Biochemist: The target is the flagellar secretion chaperone FliS from Phycisphaerae.

Target sequence: MNAHGSQEYLRNAVMTASPERLQLMLFDGAIRFATRGREAVVADDLEGAFNALDRAQRITLQLAAGMNREVNPDLVDQMAALYNFVYSRLVDGCVRRQIEPIDEALRVLRHLRETWILLMDKIAEHRASNSLEASAPRPSLSIEG

Starting minibinder: MKSLKEKVKSMSKEEAEKFLAAMPINPEKQIEALIEEIKEALEDPEYREELKKALRKAPGPYRAVLEKHLPEVFEE

Computed backbone of the complex, before any changes:
């Protein structure tokens, strides 16, 4: 485990405090613990595998809880189906002591993480656009919204 | 059938902001999901003091939850 990378990531996320940034941390945490669990399965470390995969499962449940269907139900329904798949595959990998289900879960988690980054970039572009619609003129930082 | 990424790309910027603003924010559950990672990082003597300082600067709702779960970090 690279403690330096984990600590820097945690520090940055806490300092930014945005819900979307913490959601990204949850994706990264789920990937980190699922990867740790995969390695524990390969090493025949049953206690380590159970502990790591259990944490990945708990994070996946928290990711699923962070959605509001009211705003975009089709997107939320698709994301929920993927979270359910991830959870199910993590359970199977743990119970059956097999890395293939864990690798399937990791692939989907990475896809969900990439999708979340696109969403965050779209929001960042909107906020930057307000400054740049000030026409790169230094004074018109928020001409339109 | 559109992929997840295609659905997000087709959202307007206003729709994306509205989606994120409508998330049911639960700082306690978010921190609880990460608390074991935070505790593990605090055991590393190389980073302990810097992480403590960062945790003490966490914004309002997240700071309150951090103080609840890690009171010793905030007593100094």
């Amino acid at each position: 485990m690279n403690a330096h990378g984990s600590q820097e990531y945690l520090r940055n996320a806490v300092m930014t405090a945005s819900p979307e940034r913490l959601q990204l941390m949850l994706f990264d945490g789920a990937i980190r613990f699922a990867t740790r669990g995969r390695e524990a399965v390969v090493a025949d470390d049953l206690e380590g595998a159970f502990n790591a995969l259990d944490r990945a499962q708990r994070i996946t449940l928290q990711l699923a809880a962070g959605m509001n269907r009211e705003v975009n139900p089709d997107l939320v329904d698709q994301m929920a189906a993927l979270y359910n798949f991830v959870y199910s595959r993590l359970v199977d990998g743990c119970v059956r002591r097999q890395i293939e289900p864990i690798d399937e879960a990791l692939r989907v988690l990475r896809h969900l993480r990439e999708t979340w980054i696109l969403l965050m970039d779209k929001i960042a572009e909107h906020r930057a656009s307000n400054s740049l619609e000030a026409s790169a003129p230094r004074p018109s930082l928020s001409i339109e919204g | 059938m559109k992929s997840l990424k295609e659905k997000v790309k087709s959202m307007s910027k206003e729709e994306a902001e509205k989606f994120l603003a409508a998330m049911p924010i639960n700082p306690e559950k978010q921190i609880e999901a990460l608390i074991e990672e935070i505790k593990e990082a605090l055991e590393d003597p190389e980073y302990r003091e810097e992480l403590k300082k960062a945790l003490r600067k966490a914004p309002g709702p997240y700071r309150a939850v951090l103080e609840k779960h890690l009171p010793e970090v905030f007593e100094e």

Structural biologist: Every structure and outcome here is a computed prediction, not a measurement.

Biochemist: I'm worried Phe19→Tyr + Ala22→Met in the binder might wreck binding. Should I be?

Structural biologist: Yes, binding is predicted to worsen. In the binder's second helix, Phe19 lies against the target's Asn72, Leu75, Val76 and Leu119, while tyrosine keeps only the leucines. Met22 just grazes the target, losing alanine's backbone hydrogen bond to its Asn68. Extra bulk may fit poorly here, but neither substitution can be blamed individually.

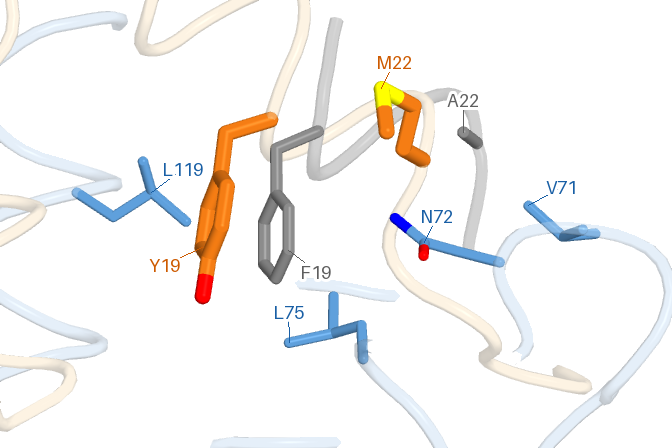
Phe19→Tyr + Ala22→Met near target Val71, Asn72, Leu75 and Leu119, with the old binder laid onto the new pose, old side chains gray, new ones orange and target residues blue. Only one of the repeated predictions is pictured each time, with dashes for its possible hydrogen bonds; the text goes by what most predictions agree on, which may be fewer bonds.

Biochemist: How would you categorise Leu20→Ile?

Structural biologist: Affinity-neutral, as predicted. Both side chains contact the target's Glu20, Trp116 and Ile123, and isoleucine adds Leu119. A similarly sized hydrophobe apparently does the same job.

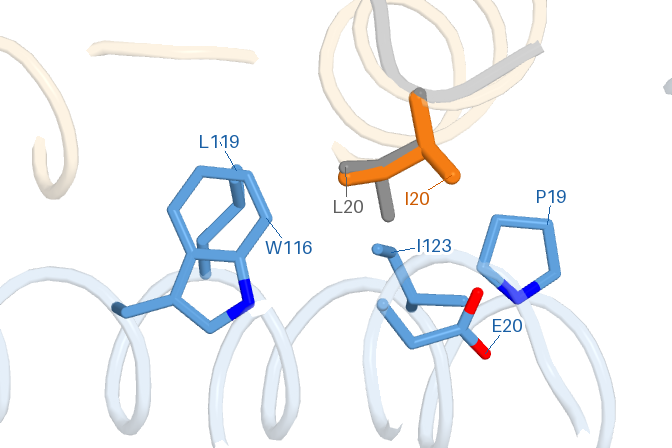
Leu20→Ile beside target Glu20, Trp116, Leu119 and Ile123.

Biochemist: True or false: Tyr47→Ala strengthens binding.

Structural biologist: False; predicted binding is essentially unchanged. Alanine, in the binder's fourth helix, still touches the target's Gln7, so the ring seems dispensable.

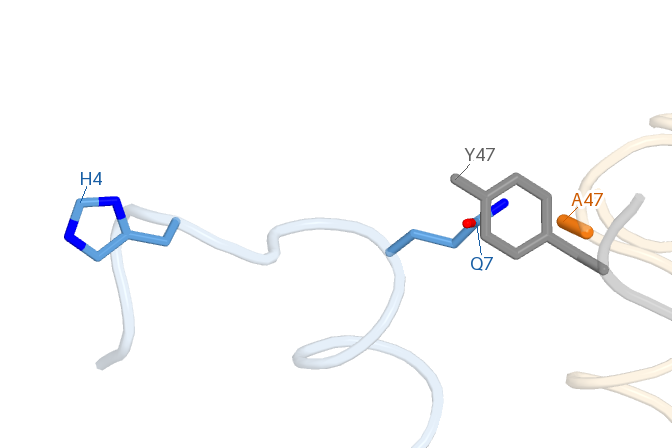
Tyr47→Ala near target His4 and Gln7.

Biochemist: Is the interaction likely to be reinforced by Leu34→Asp?

Structural biologist: No, it is predicted to be undermined. Leu34, in the binder's third helix, nestles against the target's Met25 and Leu26. With aspartate, the binder cannot be placed reliably. Burying a charge against those greasy side chains is probably costly.

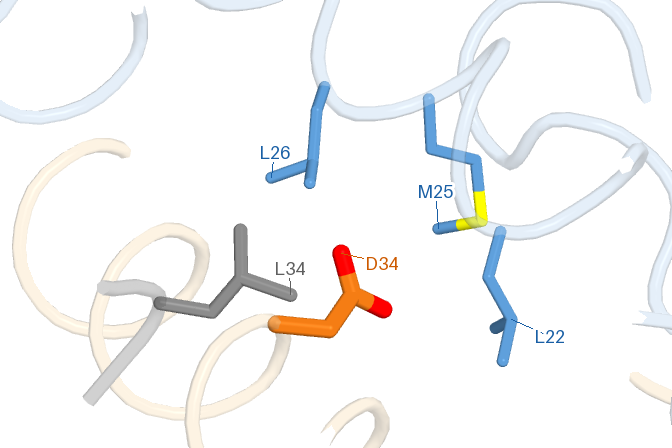
Leu34→Asp beside target Leu22, Met25 and Leu26.

Biochemist: Should I fear for binding with Met11→Lys + Ala16→Ser?

Structural biologist: Yes, it is predicted to worsen greatly. The binder's loop residue Met11 contacts the target's Leu119 and Lys122, hydrogen-bonding to the latter through its backbone, and Ala16 also touches Lys122. No dependable pose emerges for the pair. Charge repulsion or lost nonpolar packing could be responsible, but the substitutions aren't separated.

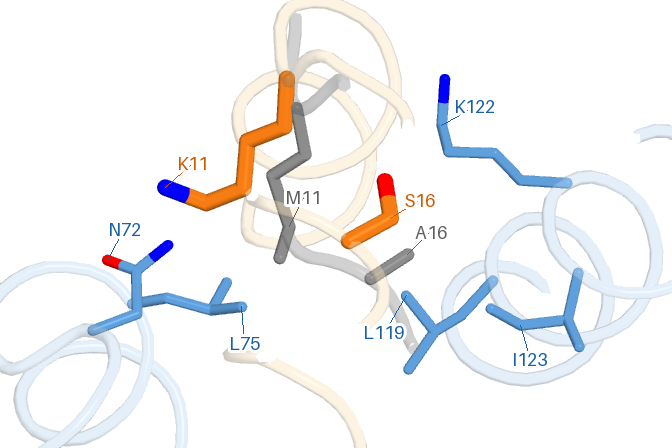
Met11→Lys + Ala16→Ser laid onto the earlier pose, near target Leu75, Leu119, Lys122 and Ile123.

Biochemist: Where does Ala54→Val fall: enhancing, reducing or neutral?

Structural biologist: Neutral, by prediction. Either residue in the binder's fourth helix meets the target's Arg11 and Met15. There seems to be room for valine, but it finds no new partner.

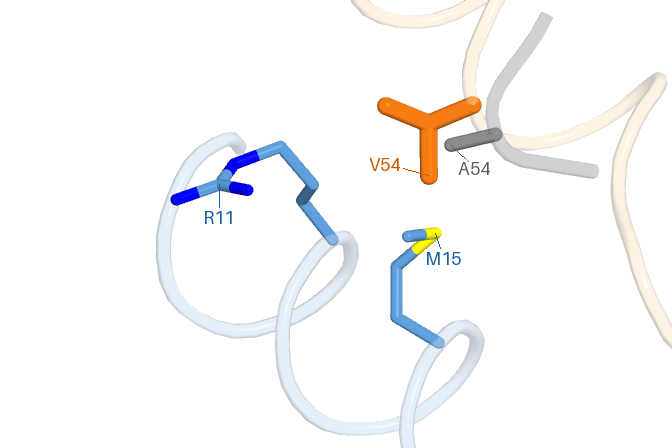
Ala54→Val beside target Arg11 and Met15.

Biochemist: Ile25→Leu strengthens binding: true or false?

Structural biologist: True, predicted binding improves. From the loop after the binder's second helix, isoleucine reaches only the target's Pro19, whereas leucine also reaches Glu20, Gln23 and Trp116. Branching farther from the backbone probably lets it fill this patch better. This design becomes the baseline.

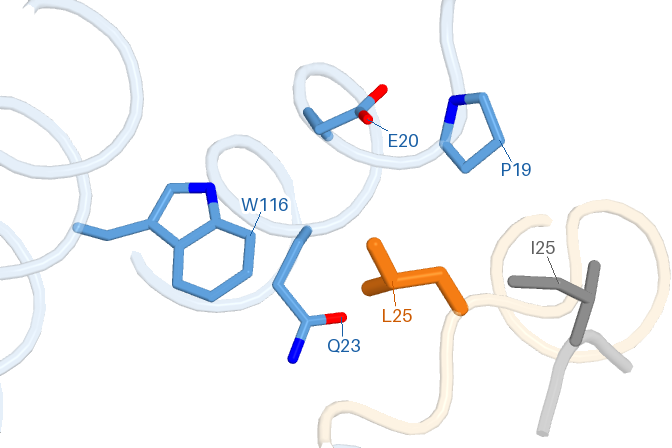
Ile25→Leu among target Pro19, Glu20, Gln23 and Trp116.

Biochemist: Is Lys7→Ala likely to reinforce the interaction?

Structural biologist: No, the prediction leaves it about as is. Lys7, in the binder's first helix, lies along the target's Leu75 and Gln78 and hydrogen-bonds to the glutamine. Alanine merely brushes Leu75. That bond may be worth little, since water competes for polar partners.

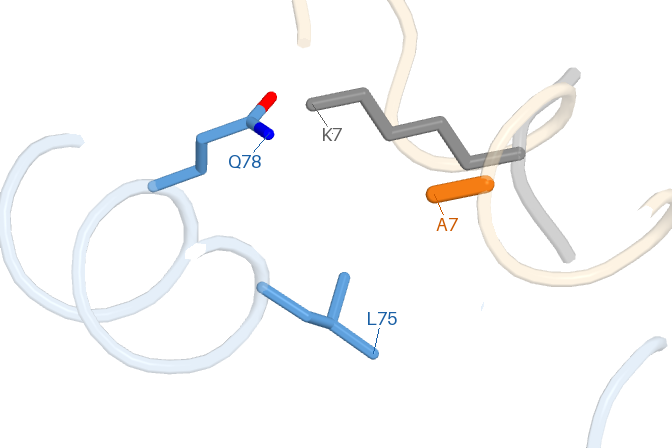
Lys7→Ala near target Leu75 and Gln78.

Biochemist: Need I worry about Ile38→Tyr?

Structural biologist: No, it seems to leave predicted binding alone. Ile38, in the binder's third helix, touches the target's Leu10. Tyrosine keeps that contact, hydrogen-bonds to Leu10's backbone and reaches Val14. The contacts don't explain why this brings no gain.

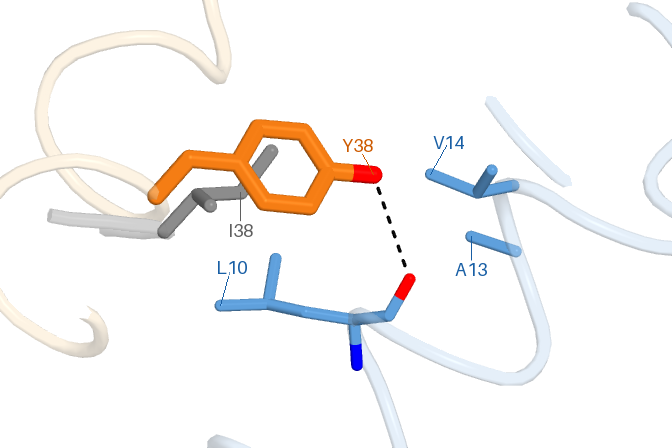
Ile38→Tyr beside target Leu10, Ala13 and Val14.

Biochemist: Which category does Leu25→Glu belong in?

Structural biologist: Strongly affinity-reducing, according to the prediction. Leucine's packing against the target's Pro19, Glu20, Gln23 and Trp116 gives way to an uncertain pose. A carboxylate probably suits neither the nonpolar rings nor the like charge of Glu20.

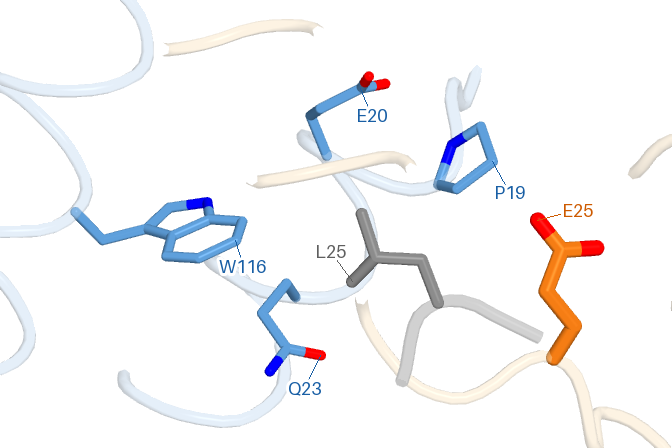
Leu25→Glu laid onto the earlier pose, among target Pro19, Glu20, Gln23 and Trp116.

Biochemist: True or false: Phe19→Leu + Tyr47→Asn tightens binding.

Structural biologist: True, binding is predicted to improve. In the baseline, Phe19 contacts the target's Leu75, Met79 and Leu119; leucine keeps Leu119 and trades the others for Val71. Asn47 stays against the target's Gln7 and adds a hydrogen bond to it. The smaller hydrophobe or the amide pairing might help, but neither is isolated. Both enter the baseline.

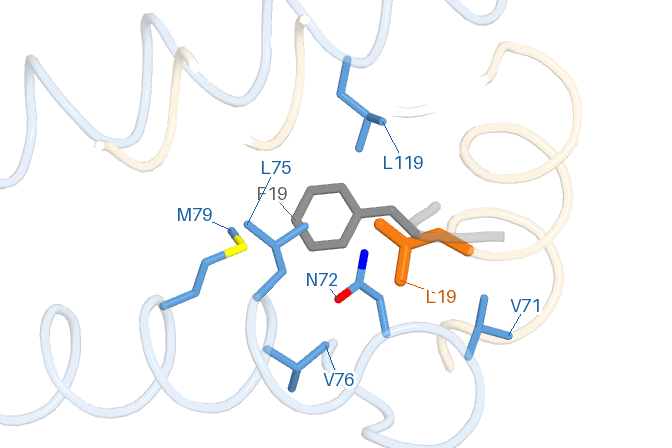
Phe19→Leu near target Val71, Leu75, Met79 and Leu119.

Biochemist: Would Leu20→Trp + Tyr62→Trp reinforce the interaction?

Structural biologist: No, it is predicted to be severely undermined. Trp20 keeps leucine's partners and adds the target's Leu119 and Met120. In the binder's fifth helix, Trp62 keeps tyrosine's packing on the target's Ala17 and Leu22, adds Ala13 and Val14, and moves its hydrogen bond from Ala17's backbone to Ala13's. These gains don't explain the result, though either large ring might strain the fit.

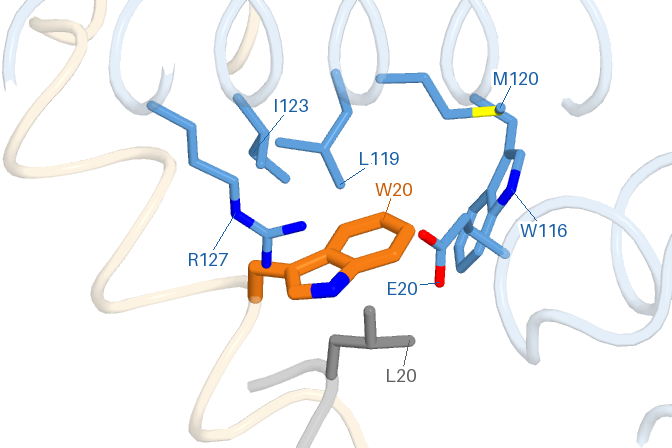
Leu20→Trp among target Glu20, Trp116, Leu119, Met120 and Ile123.

Biochemist: Might Val8→Asp + Leu34→Ile wreck binding?

Structural biologist: Yes, predicted binding is far worse. Val8, in the binder's first helix, rests on the target's Leu118 and Leu119, and Leu34 on its Met25 and Leu26. With both replaced, no trustworthy pose remains. Aspartate against leucines looks unfavourable, but isoleucine's different shape could matter too.

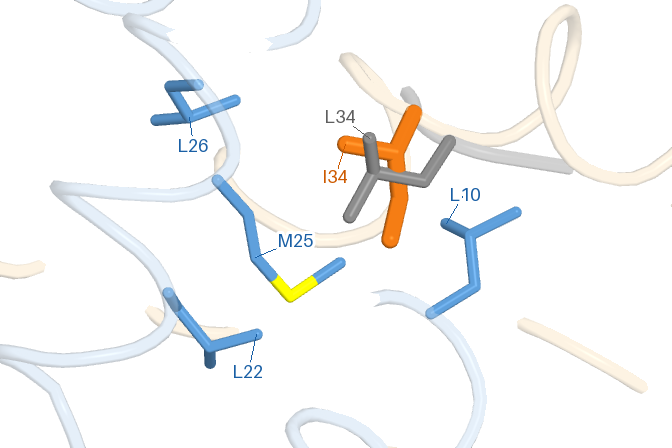
Leu34→Ile near target Leu10, Leu22, Met25 and Leu26.

Biochemist: How would you class Leu34→Val on its own?

Structural biologist: As sharply affinity-reducing in the prediction. Leucine's contact with the target's Met25 and Leu26 again gives way to an unresolved pose. Valine is nonpolar, so that property alone seems insufficient. It is shorter and less comfortable in a helix, suggesting this position needs leucine's reach and shape.

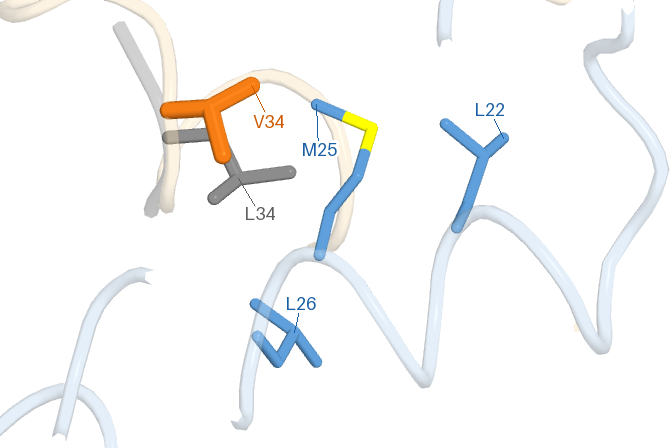
Leu34→Val beside target Leu22, Met25 and Leu26.

Biochemist: Tyr62→Arg strengthens binding. True or false?

Structural biologist: True, the predicted binding improves. Arginine gives up tyrosine's packing on the target's Ala17 and Leu22, but hydrogen-bonds to the backbone of Ala13 as well as Ala17. Its flexible chain and multiple donors probably suit those carbonyls. The binder's Lys57 also gains contact with the target's Met15, and its Ala58 and Leu66 with Val14. Arg62 joins the baseline.

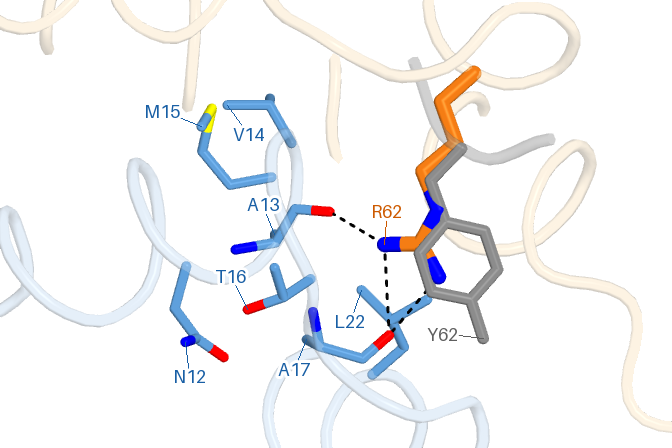
Tyr62→Arg near target Ala13, Val14, Ala17 and Leu22.

Biochemist: Is the interaction likely to be reinforced by Leu20→Gln?

Structural biologist: No, it is expected to weaken. Glutamine hydrogen-bonds to the target's Glu20 and still touches Ile123, but loses leucine's packing on Trp116 and Met120. Salt bridges from the binder's Lys13 and Glu17 to the target's Glu125 and Arg127 also disappear. The new bond apparently cannot repay these losses.

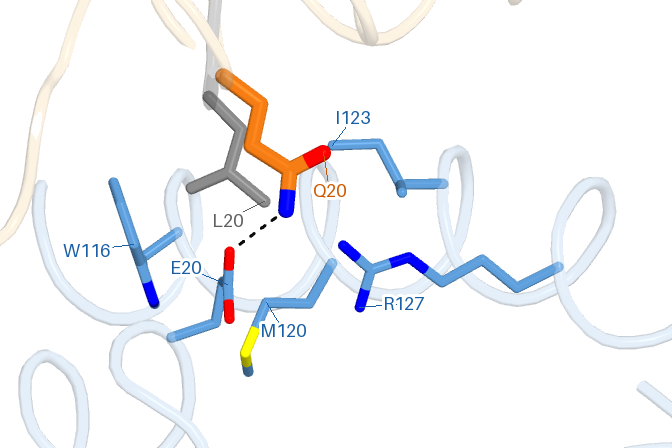
Leu20→Gln among target Glu20, Trp116, Met120, Ile123 and Arg127.

Biochemist: I'm uneasy about Leu55→Lys. Should I be?

Structural biologist: Yes, binding is predicted to suffer. Leu55, in the binder's fourth helix, sits against the target's Val14, while lysine only skims Met15. The binder's nearby Leu51 also loses the target's Leu10 and Arg11. The charge probably loosens this helix's hydrophobic seating.

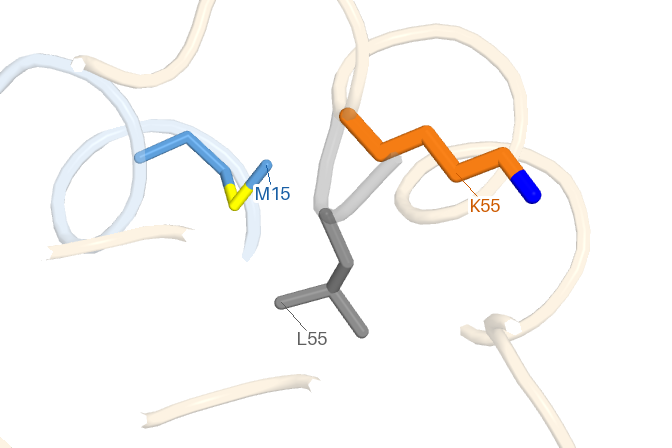
Leu55→Lys near target Met15, with the old binder laid onto the new pose.

Biochemist: What category fits Glu37→Tyr?

Structural biologist: Affinity-neutral, as modelled. Glu37, in the binder's third helix, forms a salt bridge with the target's Arg32 and touches Phe33. Tyrosine instead lies across Asp28, Gly29, Arg32 and Phe33. Broader packing may offset the lost charge pair, and the baseline stands.

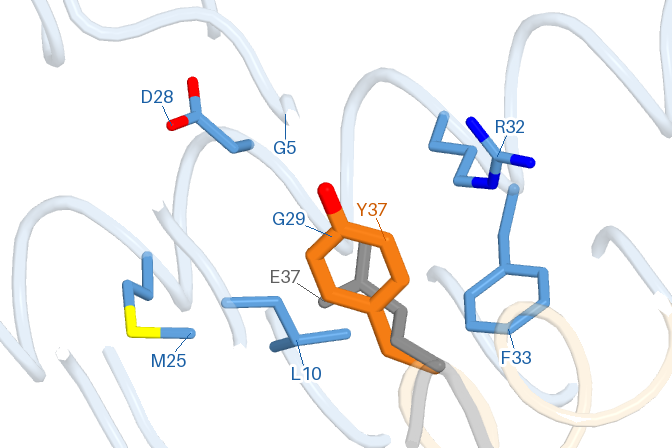
Glu37→Tyr beside target Asp28, Gly29, Arg32 and Phe33.

Biochemist: Which design comes out best overall?

Structural biologist: The one carrying Phe19→Leu + Ile25→Leu + Tyr47→Asn + Tyr62→Arg. It is predicted to bind far better than the start, with a confidently modelled interface.

Final sequence: MKSLKEKVKSMSKEEAEKLLAAMPLNPEKQIEALIEEIKEALEDPENREELKKALRKAPGPRRAVLEKHLPEVFEE

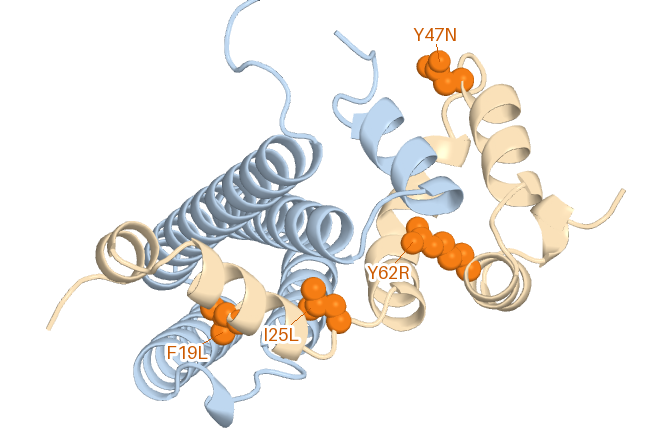
The final complex, with the target pale blue, the binder pale orange and side chains that differ from the start as orange spheres.

Biochemist: So what does this target want from a binder?

Structural biologist: The predictions favor medium-sized hydrophobes at the main anchors: binder Leu25 against target Pro19 and Trp116, Leu34 against Met25 and Leu26, Leu55 against Val14, and leucine or isoleucine at binder position 20 against Trp116 and Ile123. They also favor arginine at binder position 62, donating hydrogen bonds to the target's backbone at Ala13 and Ala17. Binder Leu19 and Asn47 are supported only as a pair, and the case for keeping Val8, Met11, Ala16 and Ala22 likewise rests on paired substitutions.

Binder positions 7, 37, 38 and 54 tolerate the replacements tried, without predicted gain. The predictions argue against charged or polar side chains at the hydrophobic anchors, shortening Leu34, and placing tryptophans at 20 and 62 together. Shape and chemical match appear to matter more than simply touching more of the target.